User: The target is ribosomal RNA large subunit methyltransferase H from Streptococcus pyogenes serotype M3: MKVKLICVGKLKERYLKDGISEYQKRLSRFCQFEMIELTDERTPDKASFADNQLIMSKEAQRIHKKIGERDFVIALAIEGKQFPSETFSELISGVTVKGYSTITFIIGGSLGLDSIIKKRANMLMSFGLLTLPHQLMRLVLTEQIYRAFMITKGSPYHK

The starting nanobody is: QVQLQESGGGLVQAGGSLRLSCAASGRTSSLRQMGWFRQAPGKEREFVTAIMVRVELSNYADSVKGRFTISRDNAKNTAYLQMNSLKPEDTAVYYCAGLRSIKKMTTGTVNYWGQGTQVTVSS

Folding the sequences together gives this model.
């Protein structure tokens, strides 16, 4: 099973890099994990609505190029479904049982995801109503993917 | 401990549509998947479709992809099978199936069966 994480923007904090690197190392035992880091667009100082839409569209084009035609795509969006960790583990396992070989997660830039990416997604997922930095969401999601494999394996890591 | 009750079968002309329902009762919290199998006269029972009840993830047999859609009403513990563009080859007894795990749904893994409902597609 291949797990891809497409992220917009570069990690800037050492503690986030270190944390994500640790979970990536652990994940290598359970799946082919790939983190794809895409360049974000520069936001003008006084960005208009149209400026923001253009930025999101350019980011969407880069994201789309990294999505496989047969990928099961989960896009992170605040309007998405929320899952307990056990249910998220069922989703990860269920994707394979339902005939997919690749699950692709998408975390957009600071402006969010263009609607064309949300339309391509098989599912929208949310961590809740709180606004989180997208780089922190990257760490949280990577940990939750690891937790999902630990739940499937029956590891005491999940209590 | 889970009872499955199918309804909605009948006679329909080729190209027509039909919607089956499967109401689950009893210890329905144990169900992780619901699905449909079918059995034509003289043939073995075959997989049609399944849905994971907690994450609404579904799959289909190749023979029905694009024509059949499984859905679920969680409040009613009911699965639905919308069958469109029906063919004479779809004629069978359709069985609702329930499974307590996320394993692949096969005749060997199913925990609960309905009694079946007849679907007949005339040419």
């Amino acid at each position: 099973m291949k797990v891809k994480l497409i992220c917009v923007g570069k990690l800037k904090e050492r503690y986030l890099k270190d944390g994500i690197s640790e979970y990536q190392k652990r994940l290598s035992r359970f799946c082919q994990f790939e983190m794809i880091e895409l360049t974000d667009e520069r936001t003008p100082d006084k960005a208009s609505f149209a400026d923001n839409q253009l930025i999101m569209s350019k980011e969407a084009q880069r994201i789309h190029k990294k999505i496989g035609e047969r990928d099961f795509v989960i896009a992170l969006a605040i309007e998405g479904k929320q899952f307990p960790s056990e249910t998220f583990s069922e989703l990860i396992s269920g994707v394979t049982v339902k005939g997919y070989s690749t699950i692709t997660f998408i975390i957009g830039g600071s402006l969010g995801l263009d609607s064309i990416i949300k339309k391509r997604a098989n599912m929208l997922m949310s961590f809740g109503l709180l606004t989180l930095p997208h780089q922190l969401m990257r760490l949280v999601l990577t940990e939750q993917i690891y937790r999902a494999f630990m739940i499937t394996k029956g590891s005491p890591y999940h209590k | 401990q889970v009872q499955l009750q199918e309804s909605g079968g009948g006679l329909v002309q080729a190209g027509g549509s039909l919607r089956l329902s499967c109401a689950a009762s009893g210890r329905t919290s144990s169900l992780r998947q619901m699905g449909w199998f079918r059995q034509a006269p003289g043939k073995e029972r075959e997989f049609v479709t399944a849905i994971m009840v907690r994450v609404e993830l579904s799959n289909y047999a190749d023979s029905v992809k694009g024509r059949f859609t499984i859905s679920r009403d969680n409040a009613k513990n009911t699965a639905y099978l919308q069958m469109n563009s029906l063919k004479p080859e779809d004629t069978a007894v359709y069985y609702c199936a329930g499974l307590r795990s996320i394993k692949k749904m096969t005749t060997g893994t199913v925990n609960y069966w309905g009694q079946g409902t007849q679907v007949t597609v005339s040419s």

Where does it sit?

Model: It covers a mostly helical target site, E86 to K98, plus strand residue F72 and loop residues K81 and F83. Binder R32 and R54 form salt bridges with target E90, while binder M52, V55, L57 and I102 supply packing. Numbering is sequential along each chain. All structures and binding effects here are computed predictions, not measurements.

User: What does A50I do in CDR2?

Model: It is predicted to be very damaging. Binder A50 only grazes target K98, and with isoleucine the nanobody has no reliable placement. A branched side chain may need more room than this position offers.

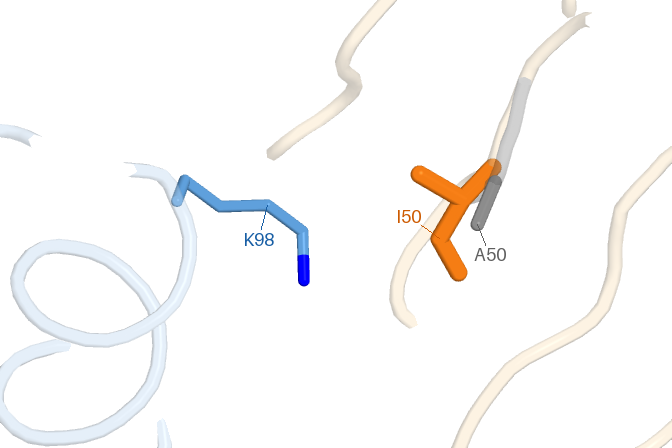
A50I beside target K98, with the old side chain gray, the new one orange and target residues blue. These views use one predicted model apiece and draw its polar contacts as dashes; the text counts only contacts that most of the models share.

User: And I102F in CDR3?

Model: This variant is predicted to bind far worse than the start. Binder I102 rests against target E90, whereas phenylalanine leaves the docking uncertain, perhaps because its rigid ring fits poorly against the helix.

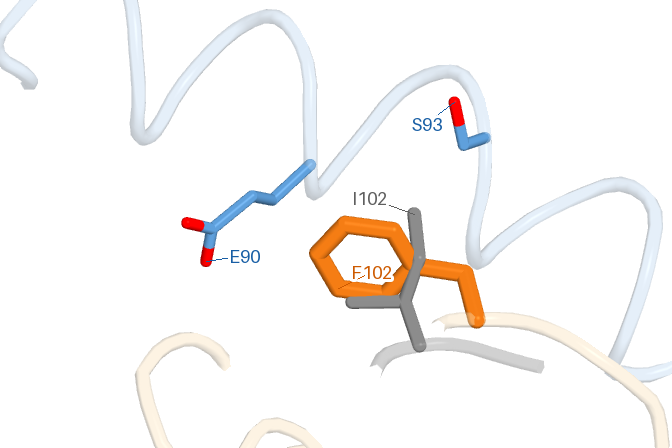
I102F with target E90 and S93.

User: What about M52R+V55L in CDR2?

Model: The modelled interface deteriorates sharply. Binder M52 lies against target E90, G94 and K98, and binder V55 against target F83 and L91. The variant has no dependable pose. Burying arginine's charge could be costly, but either substitution may be responsible.

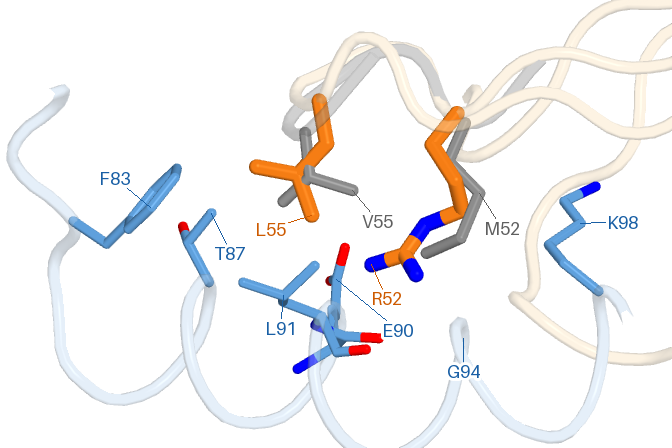
M52R+V55L laid onto the earlier pose, with target F83, E90, L91, G94 and K98.

User: How does Q33M+S58T fare?

Model: It is predicted to be advantageous and becomes the incumbent, the design that further substitutions build on. In CDR1, Q33 hydrogen-bonds to target K98, while M33 merely brushes target V97. In CDR2, S58 hardly reaches K98, while T58 makes a backbone hydrogen bond to it. Binder I102 gains packing on target S93, although K98 loses its packing with binder M52 and its hydrogen bond with binder N59. Neither substitution can be credited alone.

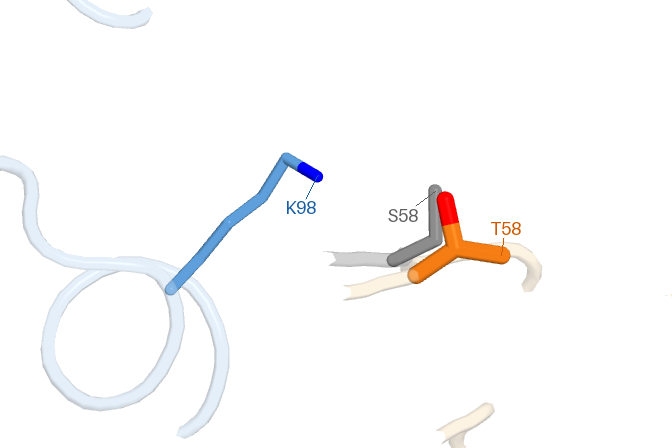
S58T beside target K98.

User: What happens with L57M in CDR2?

Model: The modelled interface improves, making this the incumbent. Both side chains contact target F72, G94 and V95, but methionine reaches K98 where leucine touched L91. Its flexible, unbranched chain may follow this largely nonpolar surface more comfortably.

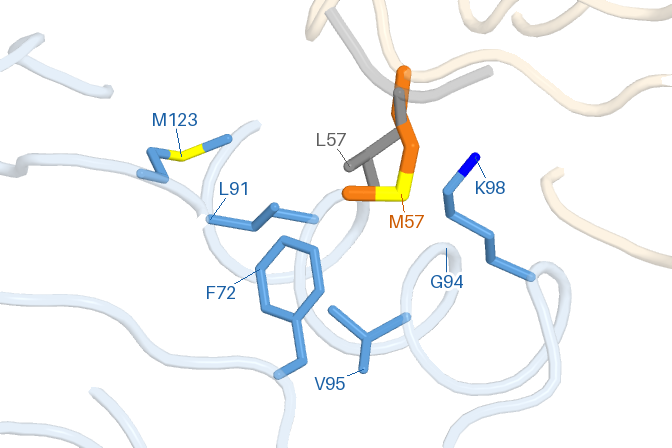
L57M among target F72, L91, G94, V95 and K98.

User: And R32N+M57L?

Model: It is a far poorer predicted binder, with no trustworthy placement. The pair removes the CDR1 charge that meets target E90 and undoes the favorable methionine at binder position 57. Their shares of the loss are unclear.

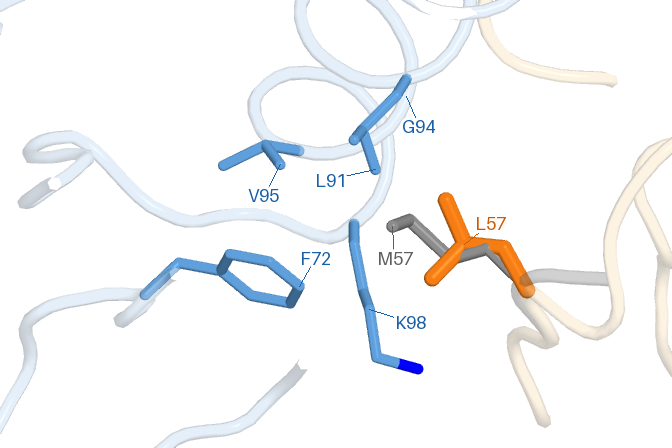
M57L laid onto the earlier pose, with target F72, L91, G94, V95 and K98.

User: What does I102D+K104Y do in CDR3?

Model: The pair is predicted to be severely damaging. Binder I102 packs against target E90 and S93, and binder K104 skims target V97; the variant cannot be positioned with confidence. Aspartate plausibly sacrifices packing and repels E90, though tyrosine may contribute.

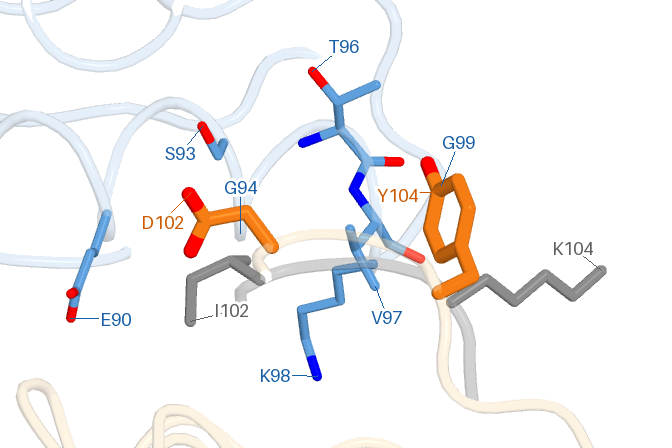
I102D+K104Y laid onto the earlier pose, with target E90, S93, V97 and K98.

User: How about R32P in CDR1?

Model: It is predicted to be tolerated, with about the same result, so the incumbent keeps R32. Proline gives up the salt bridge and scarcely meets target E90. Binder M52 also leaves E90, while it and I102 gain packing on target V97. That may compensate, and this salt bridge appears dispensable.

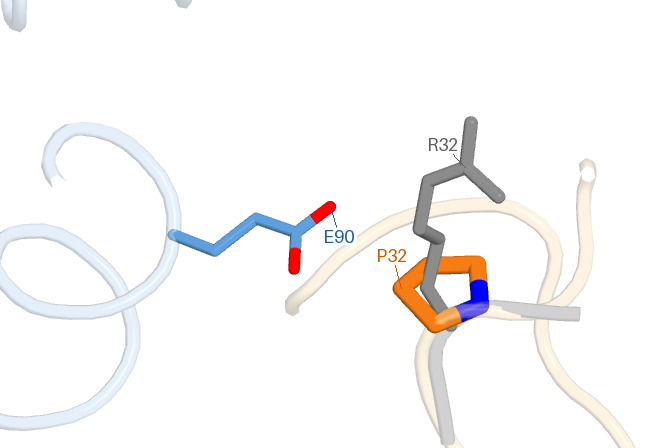
R32P beside target E90.

User: And V55F+K103A?

Model: This variant is predicted to bind more weakly. Binder V55 contacts target L91, while F55 also reaches F83, T87 and E90. Binder R54 gains packing on E90 as M52 loses it, and CDR3 position 103 only grazes target V97 either way. The broader contacts do not explain the decline.

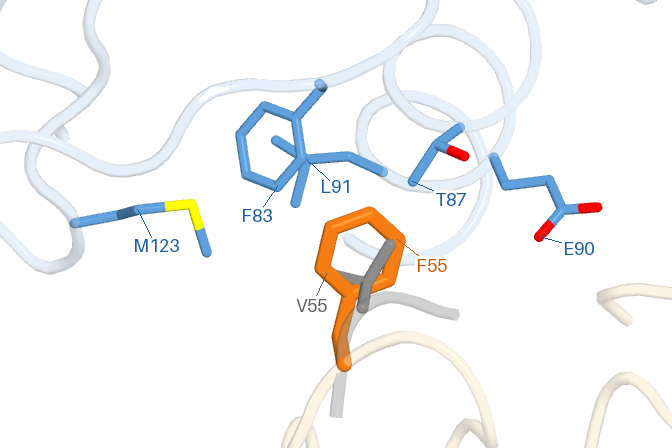
V55F among target F83, T87, E90 and L91.

User: What does M52Y do?

Model: The modelled interface deteriorates greatly. Methionine packs against target E90 and G94; tyrosine keeps G94 and hydrogen-bonds to its backbone, but binder M57 loses target F72. Glycine lets a binder approach the helix closely, so a bulky ring there may disturb neighboring packing.

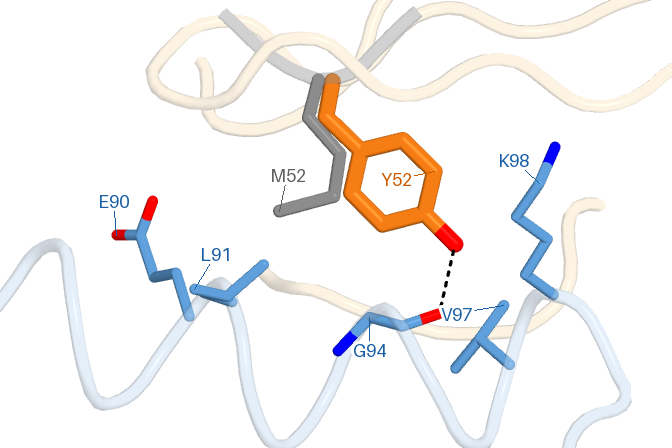
M52Y with target E90, L91, G94, V97 and K98.

User: What about N59E+K104M?

Model: It is a poorer predicted binder. CDR2 residue N59 lightly touches target V97 and K98, whereas E59 forms a salt bridge with K98. Binder position 104 stays marginal at V97, and binder M52 loses target E90. The new charge pair may not repay the cost of shedding water, although the substitutions are not separated.

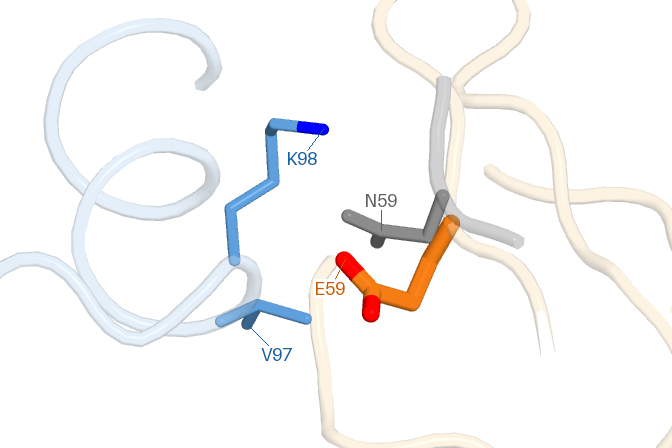
N59E beside target V97 and K98.

User: And T58W?

Model: It is predicted to bind worse. The backbone hydrogen bond to target K98 persists, and binder M52 shifts from target E90 to V97. Tryptophan adds bulk without a new contact of its own, but the cause of the loss is unclear.

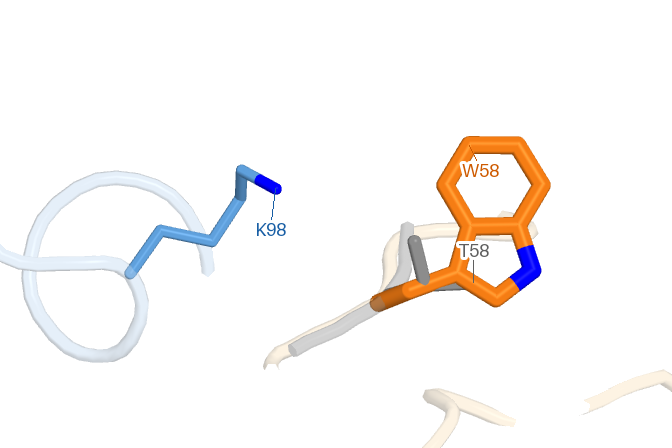
T58W beside target K98.

User: How does R54S+V55A fare in CDR2?

Model: This pair is predicted to bind much more weakly. Serine replaces the salt bridge to target E90 with a hydrogen bond, and alanine gives up target L91 for a faint touch on T87. Shortening both side chains probably costs electrostatic attraction and hydrophobic burial together.

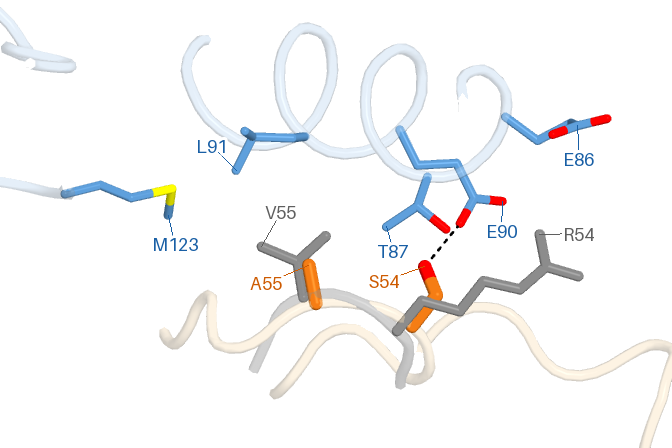
R54S+V55A with target E86, T87, E90 and L91.

User: What happens with M52R+I102Y?

Model: It is predicted to be highly damaging. In the incumbent, these binder positions cover target E90, S93 and G94; the variant finds no convincing pose. This echoes the earlier results with arginine at 52 and a ring at 102, without isolating either.

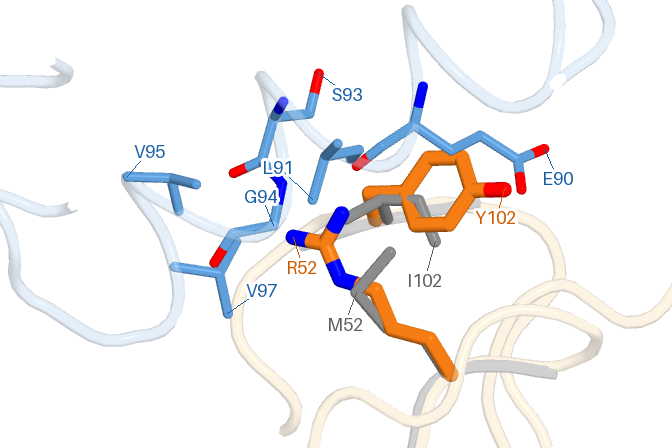
M52R+I102Y laid onto the earlier pose, with target E90, S93, G94 and V97.

User: And V55I+N59V?

Model: This variant is predicted to bind more tightly and becomes the incumbent. Binder I55 retains the contact with target L91, and binder V59 packs against target V97, which asparagine only brushed. Binder M52 moves from target E90 to V97. Modest aliphatic side chains seem to suit these nonpolar partners, though the gain belongs to the pair.

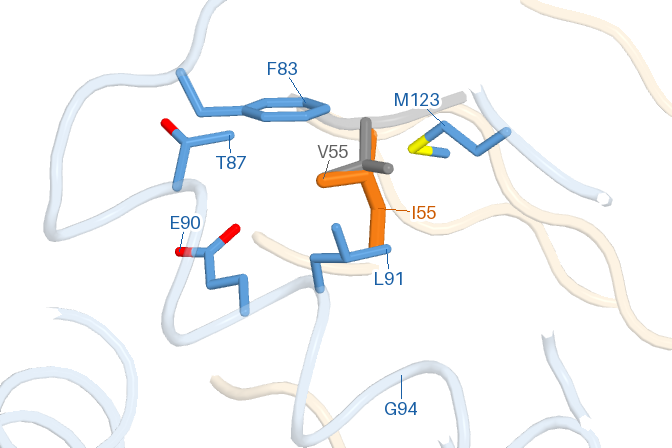
V55I among target F83, T87, E90 and L91.

User: What does M52V+T58S do?

Model: It is predicted to bind far worse. Binder M52 lies against target G94 and V97, while the shorter valine hardly reaches G94. Binder S58 preserves the backbone hydrogen bond to target K98, so lost packing at 52 is the likelier cause, though unproven.

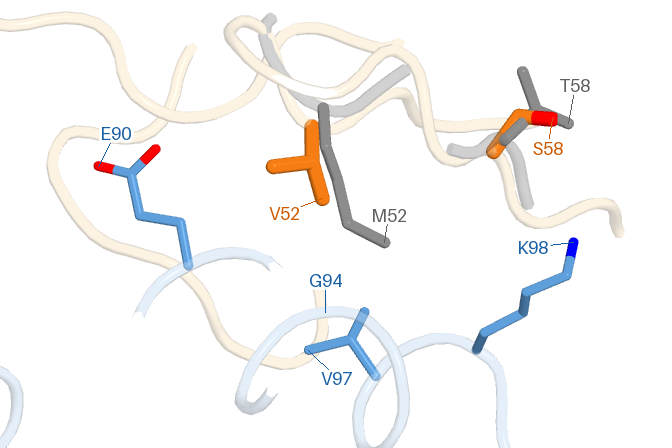
M52V+T58S with target E90, G94, V97 and K98.

User: Which design is best overall?

Model: The one carrying Q33M+V55I+L57M+S58T+N59V is a far better predicted binder than the start, with a confidently modelled interface. Its sequence is: QVQLQESGGGLVQAGGSLRLSCAASGRTSSLRMMGWFRQAPGKEREFVTAIMVRIEMTVYADSVKGRFTISRDNAKNTAYLQMNSLKPEDTAVYYCAGLRSIKKMTTGTVNYWGQGTQVTVSS

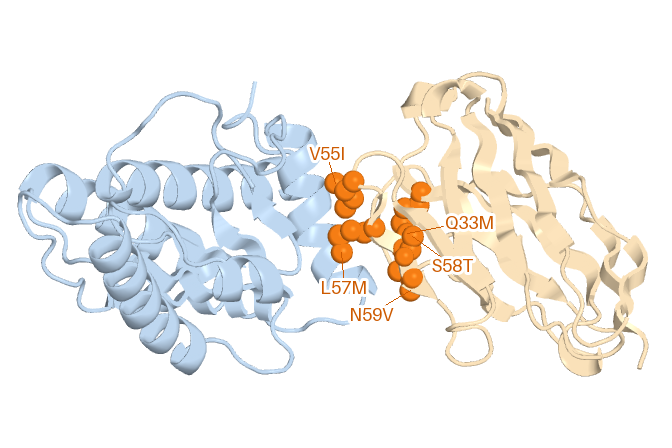
The whole final complex, with the target pale blue, the binder pale orange and side chains that differ from the start as orange spheres.

User: What does this target want from a binder?

Model: The predictions favor nonaromatic, hydrophobic packing along the helix, mostly from CDR2. That means flexible methionine at binder 52 over target G94 and V97, another at 57 against target F72, G94, V95 and K98, isoleucine at 55 on target L91, and valine at 59 on target V97. In CDR3, I102 covers target E90 and S93.

Polar contacts frame this patch. Binder T58 makes a backbone hydrogen bond to target K98, and binder R54 and R32 pair with target E90, although proline is tolerated at 32.

The predictions disfavor isoleucine at binder 50 and aromatic rings at 52, 58 or 102. Paired substitutions also argue, less directly, against charge at 52 or 102, glutamate at 59, phenylalanine at 55, and shortening 52, 54 or 55. An added hydrogen bond or salt bridge does not ensure better predicted binding.